# A minibinder against a YdhG-like protein

The target is a YdhG-like domain-containing protein from Microbacteriaceae, possibly a single domain of the full protein.

Target sequence: MPDQTETFSADERKAMKTRAAELKKRENGDAEVRKIIDVMTDEEQAIALRIHEAILEQVPQLQPKLRYGQPAYYLDGTVLCFFMAASKYKTASSIFGFDDATRVRDGDMWPSSYAIQNLSTADEKRLLDLVKRAAG

Starting binder, 68 residues: SERRARLDAFSPEARAVFYYLKEQVLNGMDALGVYRELGRATSRGIMSEEDASFLFDALANRDEDLFQ

This is the structural model for those sequences.
């Protein structure tokens, strides 16, 4: 007969299933977002992919997911920030925005979105610091 | 058309959001503005995320059928 110590409790199995579902949901969202990034222009792709990978690495509590066909990043089921490719909507620059900009409040002045033509290493760090602050 | 029929199936509140935003787009609202307003509509429960995605595509690209 199998040893009882070789099985997990009902509570342990529930926790493992919940974690596995969360990881699969994140993997699916990552794949969907990458597919959309792949069809952006080369310039947009370079910016969007760097932000995407940096968020996934540095802000693991965020769920990548498409919103209105563009990259977005969700905290606990609520959209936190998003990317809009310039060529898709014929804007002068791509946009990275915060859904609730009060989450990045810094005294009497704070950003709600950035227009991005290029993303330097310093700008990437600045952006990710804001995303981390918004995520809490 | 199929897109017109889908819009006609929206609740009166959701259709009102579409016509309000259509007017705003015609008066210069950009895609970011549309994005934010549809986010408010979904957060208030006026429409589903799927319906908002449909409307965003139509509004941001000035869908030929829906803008006539």
């Amino acid at each position: 007969m199998p040893d009882q110590t070789e099985t997990f409790s009902a509570d342990e199995r529930k926790a493992m299933k919940t974690r596995a579902a969360e990881l699969k949901k994140r993997e699916n969202g990552d794949a969907e977002v990458r597919k959309i990034i792949d069809v952006m222009t080369d310039e947009e792709q370079a910016i969007a992919l760097r932000i995407h990978e940096a968020i996934l690495e540095q802000v693991p509590q965020l769920q990548p997911k498409l919103r209105y066909g563009q990259p977005a990043y969700y905290l606990d089921g609520t959209v936190l920030c998003f990317f809009m490719a310039a060529s898709k909507y014929k804007t002068a620059s791509s946009i990275f925005g915060f859904d609730d900009a009060t989450r990045v409040r810094d005294g009497d002045m704070w950003p709600s979105s950035y227009a991005i033509q290029n993303l330097s290493t310093a700008d990437e760090k600045r952006l990710l610091d804001l995303v981390k602050r918004a995520a809490g | 058309s199929e897109r017109r029929a889908r819009l006609d199936a929206f609740s009166p509140e959701a259709r009102a959001v579409f016509y309000y935003l259509k007017e705003q787009v015609l008066n210069g609202m950009d895609a970011l503005g549309v994005y934010r307003e549809l986010g408010r509509a979904t957060s208030r429960g006026i429409m589903s995320e799927e319906d908002a995605s449909f409307l965003f595509d139509a509004l941001a690209n000035r869908d030929e059928d829906l803008f006539q």

The target's site includes strand residues Arg67, Phe82, Met84, Ile95 and Phe98, loop residues Tyr68, Lys90 and Ser112, and helical Lys88 and Tyr89. The binder meets it with helices 3 and 4.

All structures and binding effects here come from prediction, not measurement. Each trial changes the running best. Binder residues are spelled out, while three-letter names belong to the target.

## Around Tyr68 and Tyr89

Trial 1 changes leucine 38 to isoleucine and phenylalanine 56 to methionine. The leucine grazes Tyr68, and the phenylalanine lies against Tyr68 and Tyr89. Against the starting design, the pair is predicted to give a far better binder, which becomes the running best. Isoleucine now rests on Tyr68, and methionine keeps both tyrosines. Either closer packing or a more flexible side chain could be responsible.

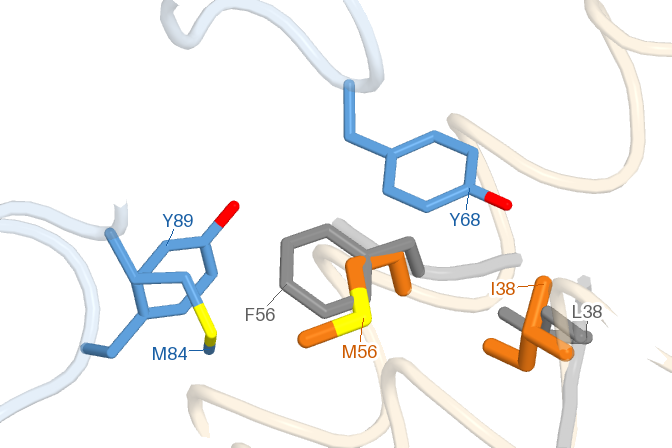
Leucine 38 to isoleucine and phenylalanine 56 to methionine near Tyr68 and Tyr89, with old side chains gray, new ones orange and target residues blue. Dashes in these pictures mark polar contacts in a single prediction; the discussion ignores those that don't recur across predictions.

Trial 2 changes methionine 56, which contacts both tyrosines, to tyrosine, and aspartate 57, salt-bridged to Lys88, to glutamine. The variant shows a large loss in predicted affinity. The new ring keeps methionine's partners and threonine 42 gains a hydrogen bond to Tyr68, but glutamine only brushes Lys88. The lost charge pair or the added bulk may be the cost.

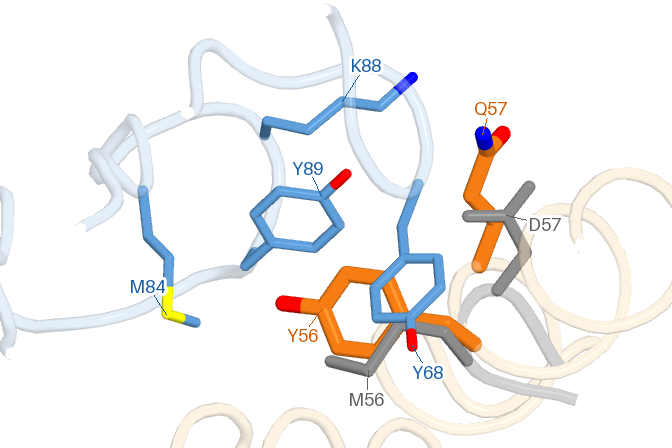
Methionine 56 to tyrosine and aspartate 57 to glutamine beside Tyr68, Lys88 and Tyr89.

Trial 3 changes tyrosine 35 to phenylalanine and methionine 56 to isoleucine. The tyrosine nestles among Arg67, Tyr68, Phe82 and Met84, while methionine spans Tyr68 and Tyr89. If we introduce both, we see much looser predicted binding. The binder cannot be placed reliably, so contacts offer no explanation. The hydroxyl may matter, or isoleucine's branching near the backbone may fit poorly.

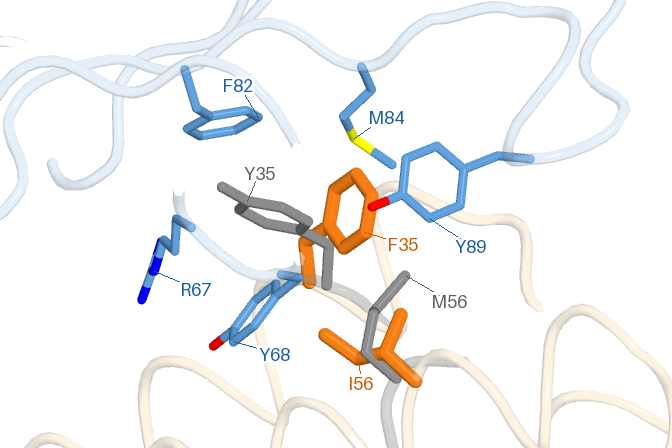
Tyrosine 35 to phenylalanine and methionine 56 to isoleucine, overlaid on the earlier pose near Arg67, Tyr68, Phe82 and Tyr89.

## The flanks of the site

Trial 4 changes arginine 36 to leucine and threonine 42 to asparagine. Arginine hydrogen-bonds to the backbone of Phe98 and Ser112, and threonine skims Tyr68. Predicted binding is about the same as for the running best, which stays. Leucine meets Phe82, and asparagine remains peripheral. Nonpolar contact may offset the lost hydrogen bonds.

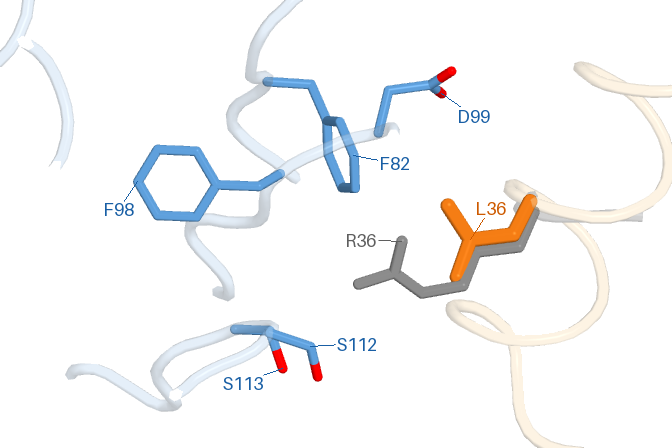
Arginine 36 to leucine near Phe82, Phe98 and Ser112.

Trial 5 changes alanine 31, against Tyr89, to glutamate, and aspartate 57, paired with Lys88, to asparagine. The computed result is a large loss in affinity. Glutamate contacts Tyr89 and Thr91, while asparagine hardly reaches Lys88. Losing the salt bridge is again a plausible cause, as is placing a charge against an aromatic ring.

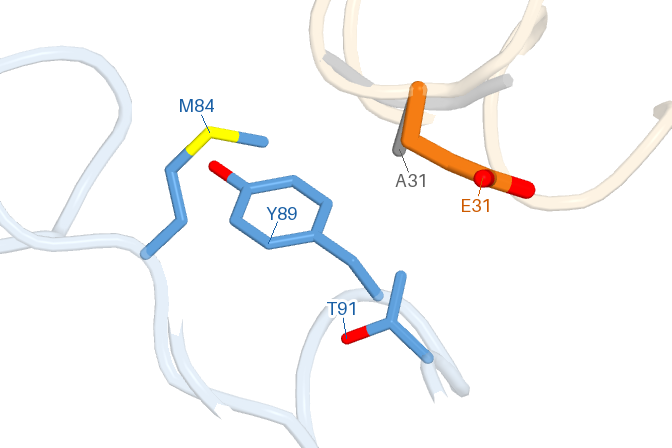
Alanine 31 to glutamate beside Met84, Tyr89 and Thr91.

Trial 6 changes alanine 52, against Tyr68, and alanine 60, against Tyr89, both to leucine. With these in place, we expect much looser binding. Each leucine keeps its partner, tyrosine 35 reaches Tyr89, and hydrogen bonds to Tyr68 appear elsewhere. These gains do not explain the loss, though larger side chains may strain the fit.

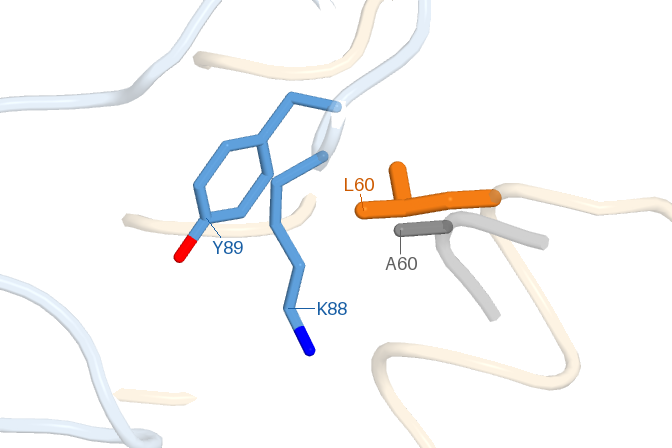
Alanine 60 to leucine beside Lys88 and Tyr89.

## Helix 3 over the strands, and its neighbours

Trial 7 changes tyrosine 35 to glutamine and arginine 36 to lysine. The old residues supply the contacts around Phe82 and the bonds to the Phe98 and Ser112 backbone, respectively. The pair is predicted to leave a far poorer binder. Glutamine misses Phe82, lysine only grazes Ser112, and isoleucine 38 and alanine 52 lose Tyr68. Glutamine probably fills the ring's space poorly.

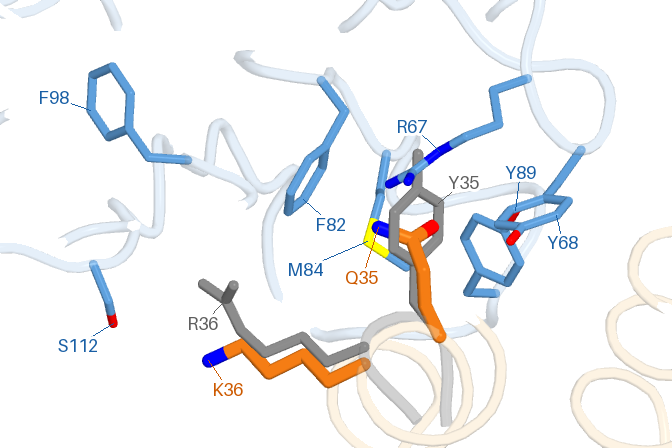
Tyrosine 35 to glutamine and arginine 36 to lysine near Tyr68, Phe82, Phe98 and Ser112.

Trial 8 changes alanine 31, against Tyr89, to glycine, and tyrosine 35, between Arg67, Tyr68, Phe82 and Met84, to proline. Modelled affinity falls sharply. No dependable pose emerges. Both replacements tend to destabilize helices, so helix 3 itself may suffer.

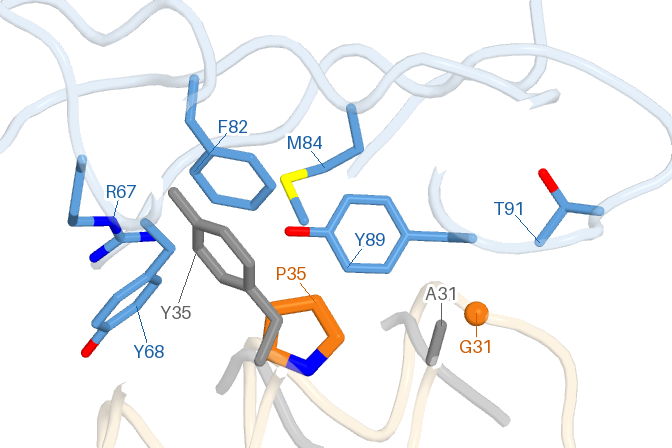
Alanine 31 to glycine and tyrosine 35 to proline near Tyr68, Phe82, Met84 and Tyr89.

Trial 9 changes serine 53, against Tyr68, to aspartate, and methionine 56, touching both tyrosines, back to phenylalanine. If we introduce these, we see looser predicted binding. Aspartate hydrogen-bonds to the Tyr68 backbone, and phenylalanine keeps both tyrosines. This fits a preference for a nonaromatic residue at 56, although partly burying aspartate could also cost.

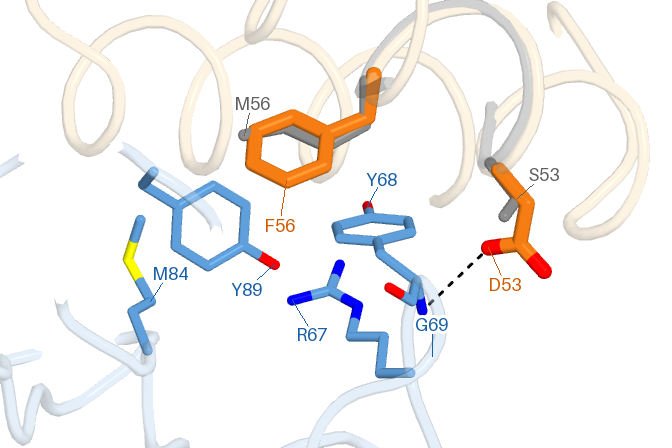
Serine 53 to aspartate and methionine 56 to phenylalanine near Tyr68, Gly69 and Tyr89.

Trial 10 changes arginine 36, bonded to the Phe98 and Ser112 backbone, to isoleucine, and serine 53, against Tyr68, to phenylalanine. Predicted binding is essentially unchanged, and the running best stays. Isoleucine contacts Phe82, and phenylalanine covers Tyr68 and Gly69. As in trial 4, nonpolar contact seems able to replace arginine's bonds.

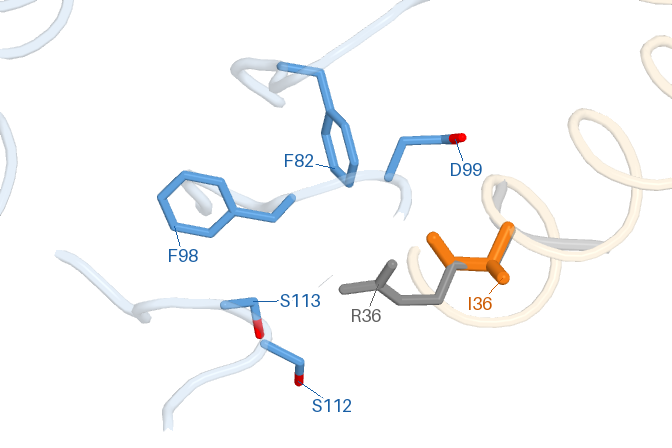
Arginine 36 to isoleucine near Phe82, Phe98 and Ser112.

Trial 11 changes tyrosine 35 to glutamine and arginine 36 to threonine, replacing the ring against Phe82 and the bonds to Phe98 and Ser112. The variant shows a loss in computed affinity. Glutamine again misses Phe82, threonine makes no lasting contact, and alanine 52 loses Tyr68, though leucine 32 gains Met84. The loss is milder than in trial 7, so threonine appears better tolerated than lysine in this setting.

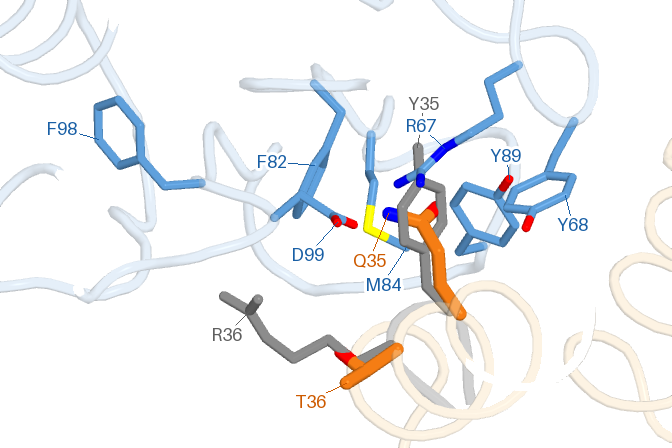
Tyrosine 35 to glutamine and arginine 36 to threonine near Tyr68, Phe82 and Phe98.

Trial 12 changes tyrosine 35, amid Arg67, Tyr68, Phe82 and Met84, to aspartate, and glutamate 49 to valine. Glutamate pairs with Arg67 in the starting design but now just skims Tyr68. We expect much looser binding from this pair. The binder's placement is uncertain. A short, charged side chain probably suits the largely nonpolar surface under position 35 poorly.

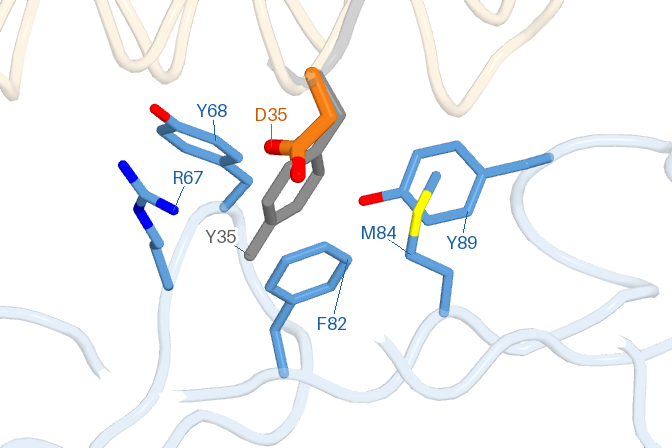
Tyrosine 35 to aspartate, overlaid on the earlier pose near Arg67, Tyr68, Phe82 and Met84.

Trial 13 changes leucine 32, against Phe82 and Ile95, to lysine, and glycine 39, lightly touching Arg67 and Tyr68, to aspartate. The result is predicted to be a far poorer binder. Again there is no trustworthy pose. Lysine may bring charge into a hydrophobic patch, and aspartate may lack room.

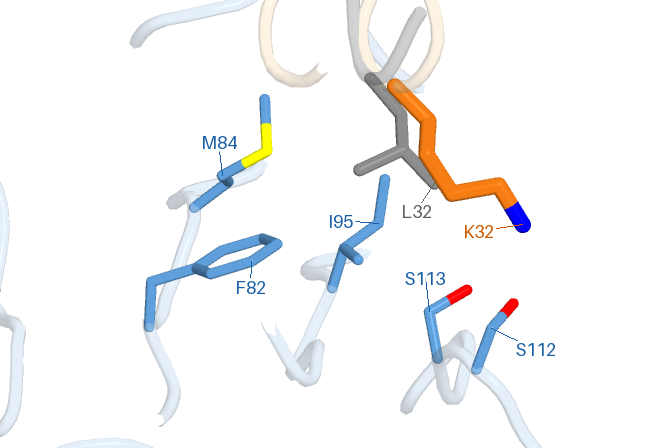
Leucine 32 to lysine, overlaid on the earlier pose near Phe82, Met84 and Ile95.

## The Tyr89 side and the central patch

Trial 14 changes methionine 56 and asparagine 61 both to leucine. Methionine contacts Tyr68 and Tyr89, while asparagine only brushes Lys88 and Lys90. The variant shows a gain in predicted affinity and becomes the running best. Leucine 56 keeps both tyrosines, and leucine 61 settles against Tyr89 and Lys90. Tyrosine 35 gains a hydrogen bond to Arg67, and threonine 42 one to Tyr68. Wider nonpolar coverage probably helps, but neither change is tested alone.

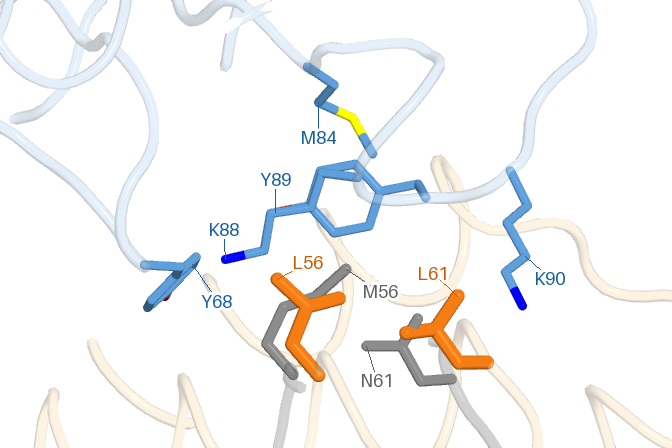
Methionine 56 and asparagine 61 to leucine near Tyr68, Tyr89 and Lys90.

Trial 15 changes leucine 32, against Phe82 and Ile95, to tyrosine, and tyrosine 35, now also bonded to Arg67, to isoleucine. If we introduce both, we see much looser modelled binding. Tyrosine 32 takes over the bonds to the Phe98 and Ser112 backbone, and arginine 36 moves to that of Asp99. Isoleucine 35 loses Arg67, and isoleucine 38 loses Tyr68. The new contacts apparently cannot repay these losses.

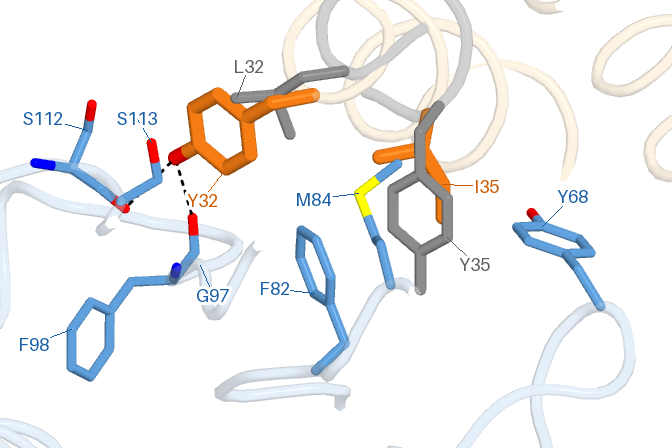
Leucine 32 to tyrosine and tyrosine 35 to isoleucine near Tyr68, Phe82, Phe98 and Ser112.

Trial 16 changes alanine 31 to glycine and alanine 60 to valine. Both alanines now touch Tyr89 only lightly, with alanine 31 also grazing Met84 and Thr91. The pair is predicted to leave a poorer binder. Valine meets Tyr89 and Lys90, but leucine 61 loses Tyr89. Valine may compete with that leucine, and both replacements favor helices less than alanine does.

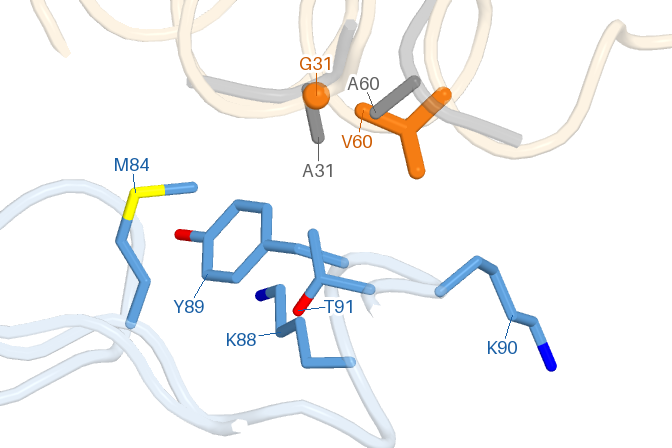
Alanine 31 to glycine and alanine 60 to valine near Met84, Tyr89 and Lys90.

Trial 17 changes isoleucine 38, against Tyr68, to leucine, and leucine 56, touching both tyrosines, to arginine. Computed affinity drops steeply. Leucine 38 keeps Tyr68, and arginine hydrogen-bonds to Tyr89 and the Tyr68 backbone but sits close to Lys88. Tyrosine 35 loses its Arg67 bond, leucine 32 loses Ile95, and leucine 61 loses Tyr89. Charge repulsion and disturbed packing may outweigh the new bonds.

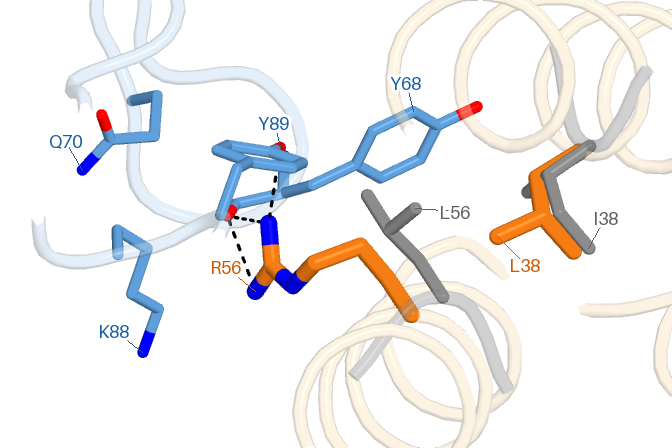
Isoleucine 38 to leucine and leucine 56 to arginine near Tyr68, Lys88 and Tyr89.

## The whole interface

The best design comes from trial 14. It carries leucine 38 to isoleucine, phenylalanine 56 to leucine and asparagine 61 to leucine. Its interface is modelled confidently, and it is predicted to bind far better than the start.

Final sequence: SERRARLDAFSPEARAVFYYLKEQVLNGMDALGVYREIGRATSRGIMSEEDASFLLDALALRDEDLFQ

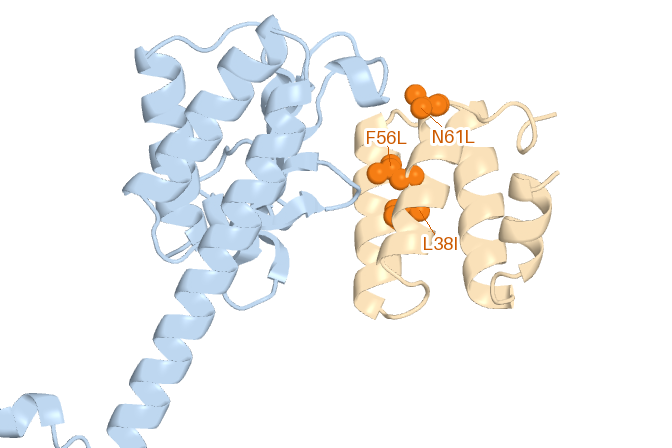
The final complex, with the target pale blue, the binder pale orange and side chains that differ from the start as orange spheres.

Because changes come in pairs, preferences at single positions are inferences. On helix 3, the predictions favor leucine 32 against Phe82 and Ile95, isoleucine 38 against Tyr68, and tyrosine 35, whose ring covers nonpolar surface while its hydroxyl can bond to Arg67. Every variant replacing that tyrosine fares worse. Position 36 accepts arginine or a branched hydrophobic residue.

On helix 4, they favor leucine or methionine at 56 against Tyr68 and Tyr89, aspartate 57 paired with Lys88, and leucine 61 against Tyr89 and Lys90. They argue for keeping alanine at 31, 52 and 60, and for avoiding charge at 32, 35 or 56, rings or isoleucine at 56, and glycine or proline substitutions in helix 3.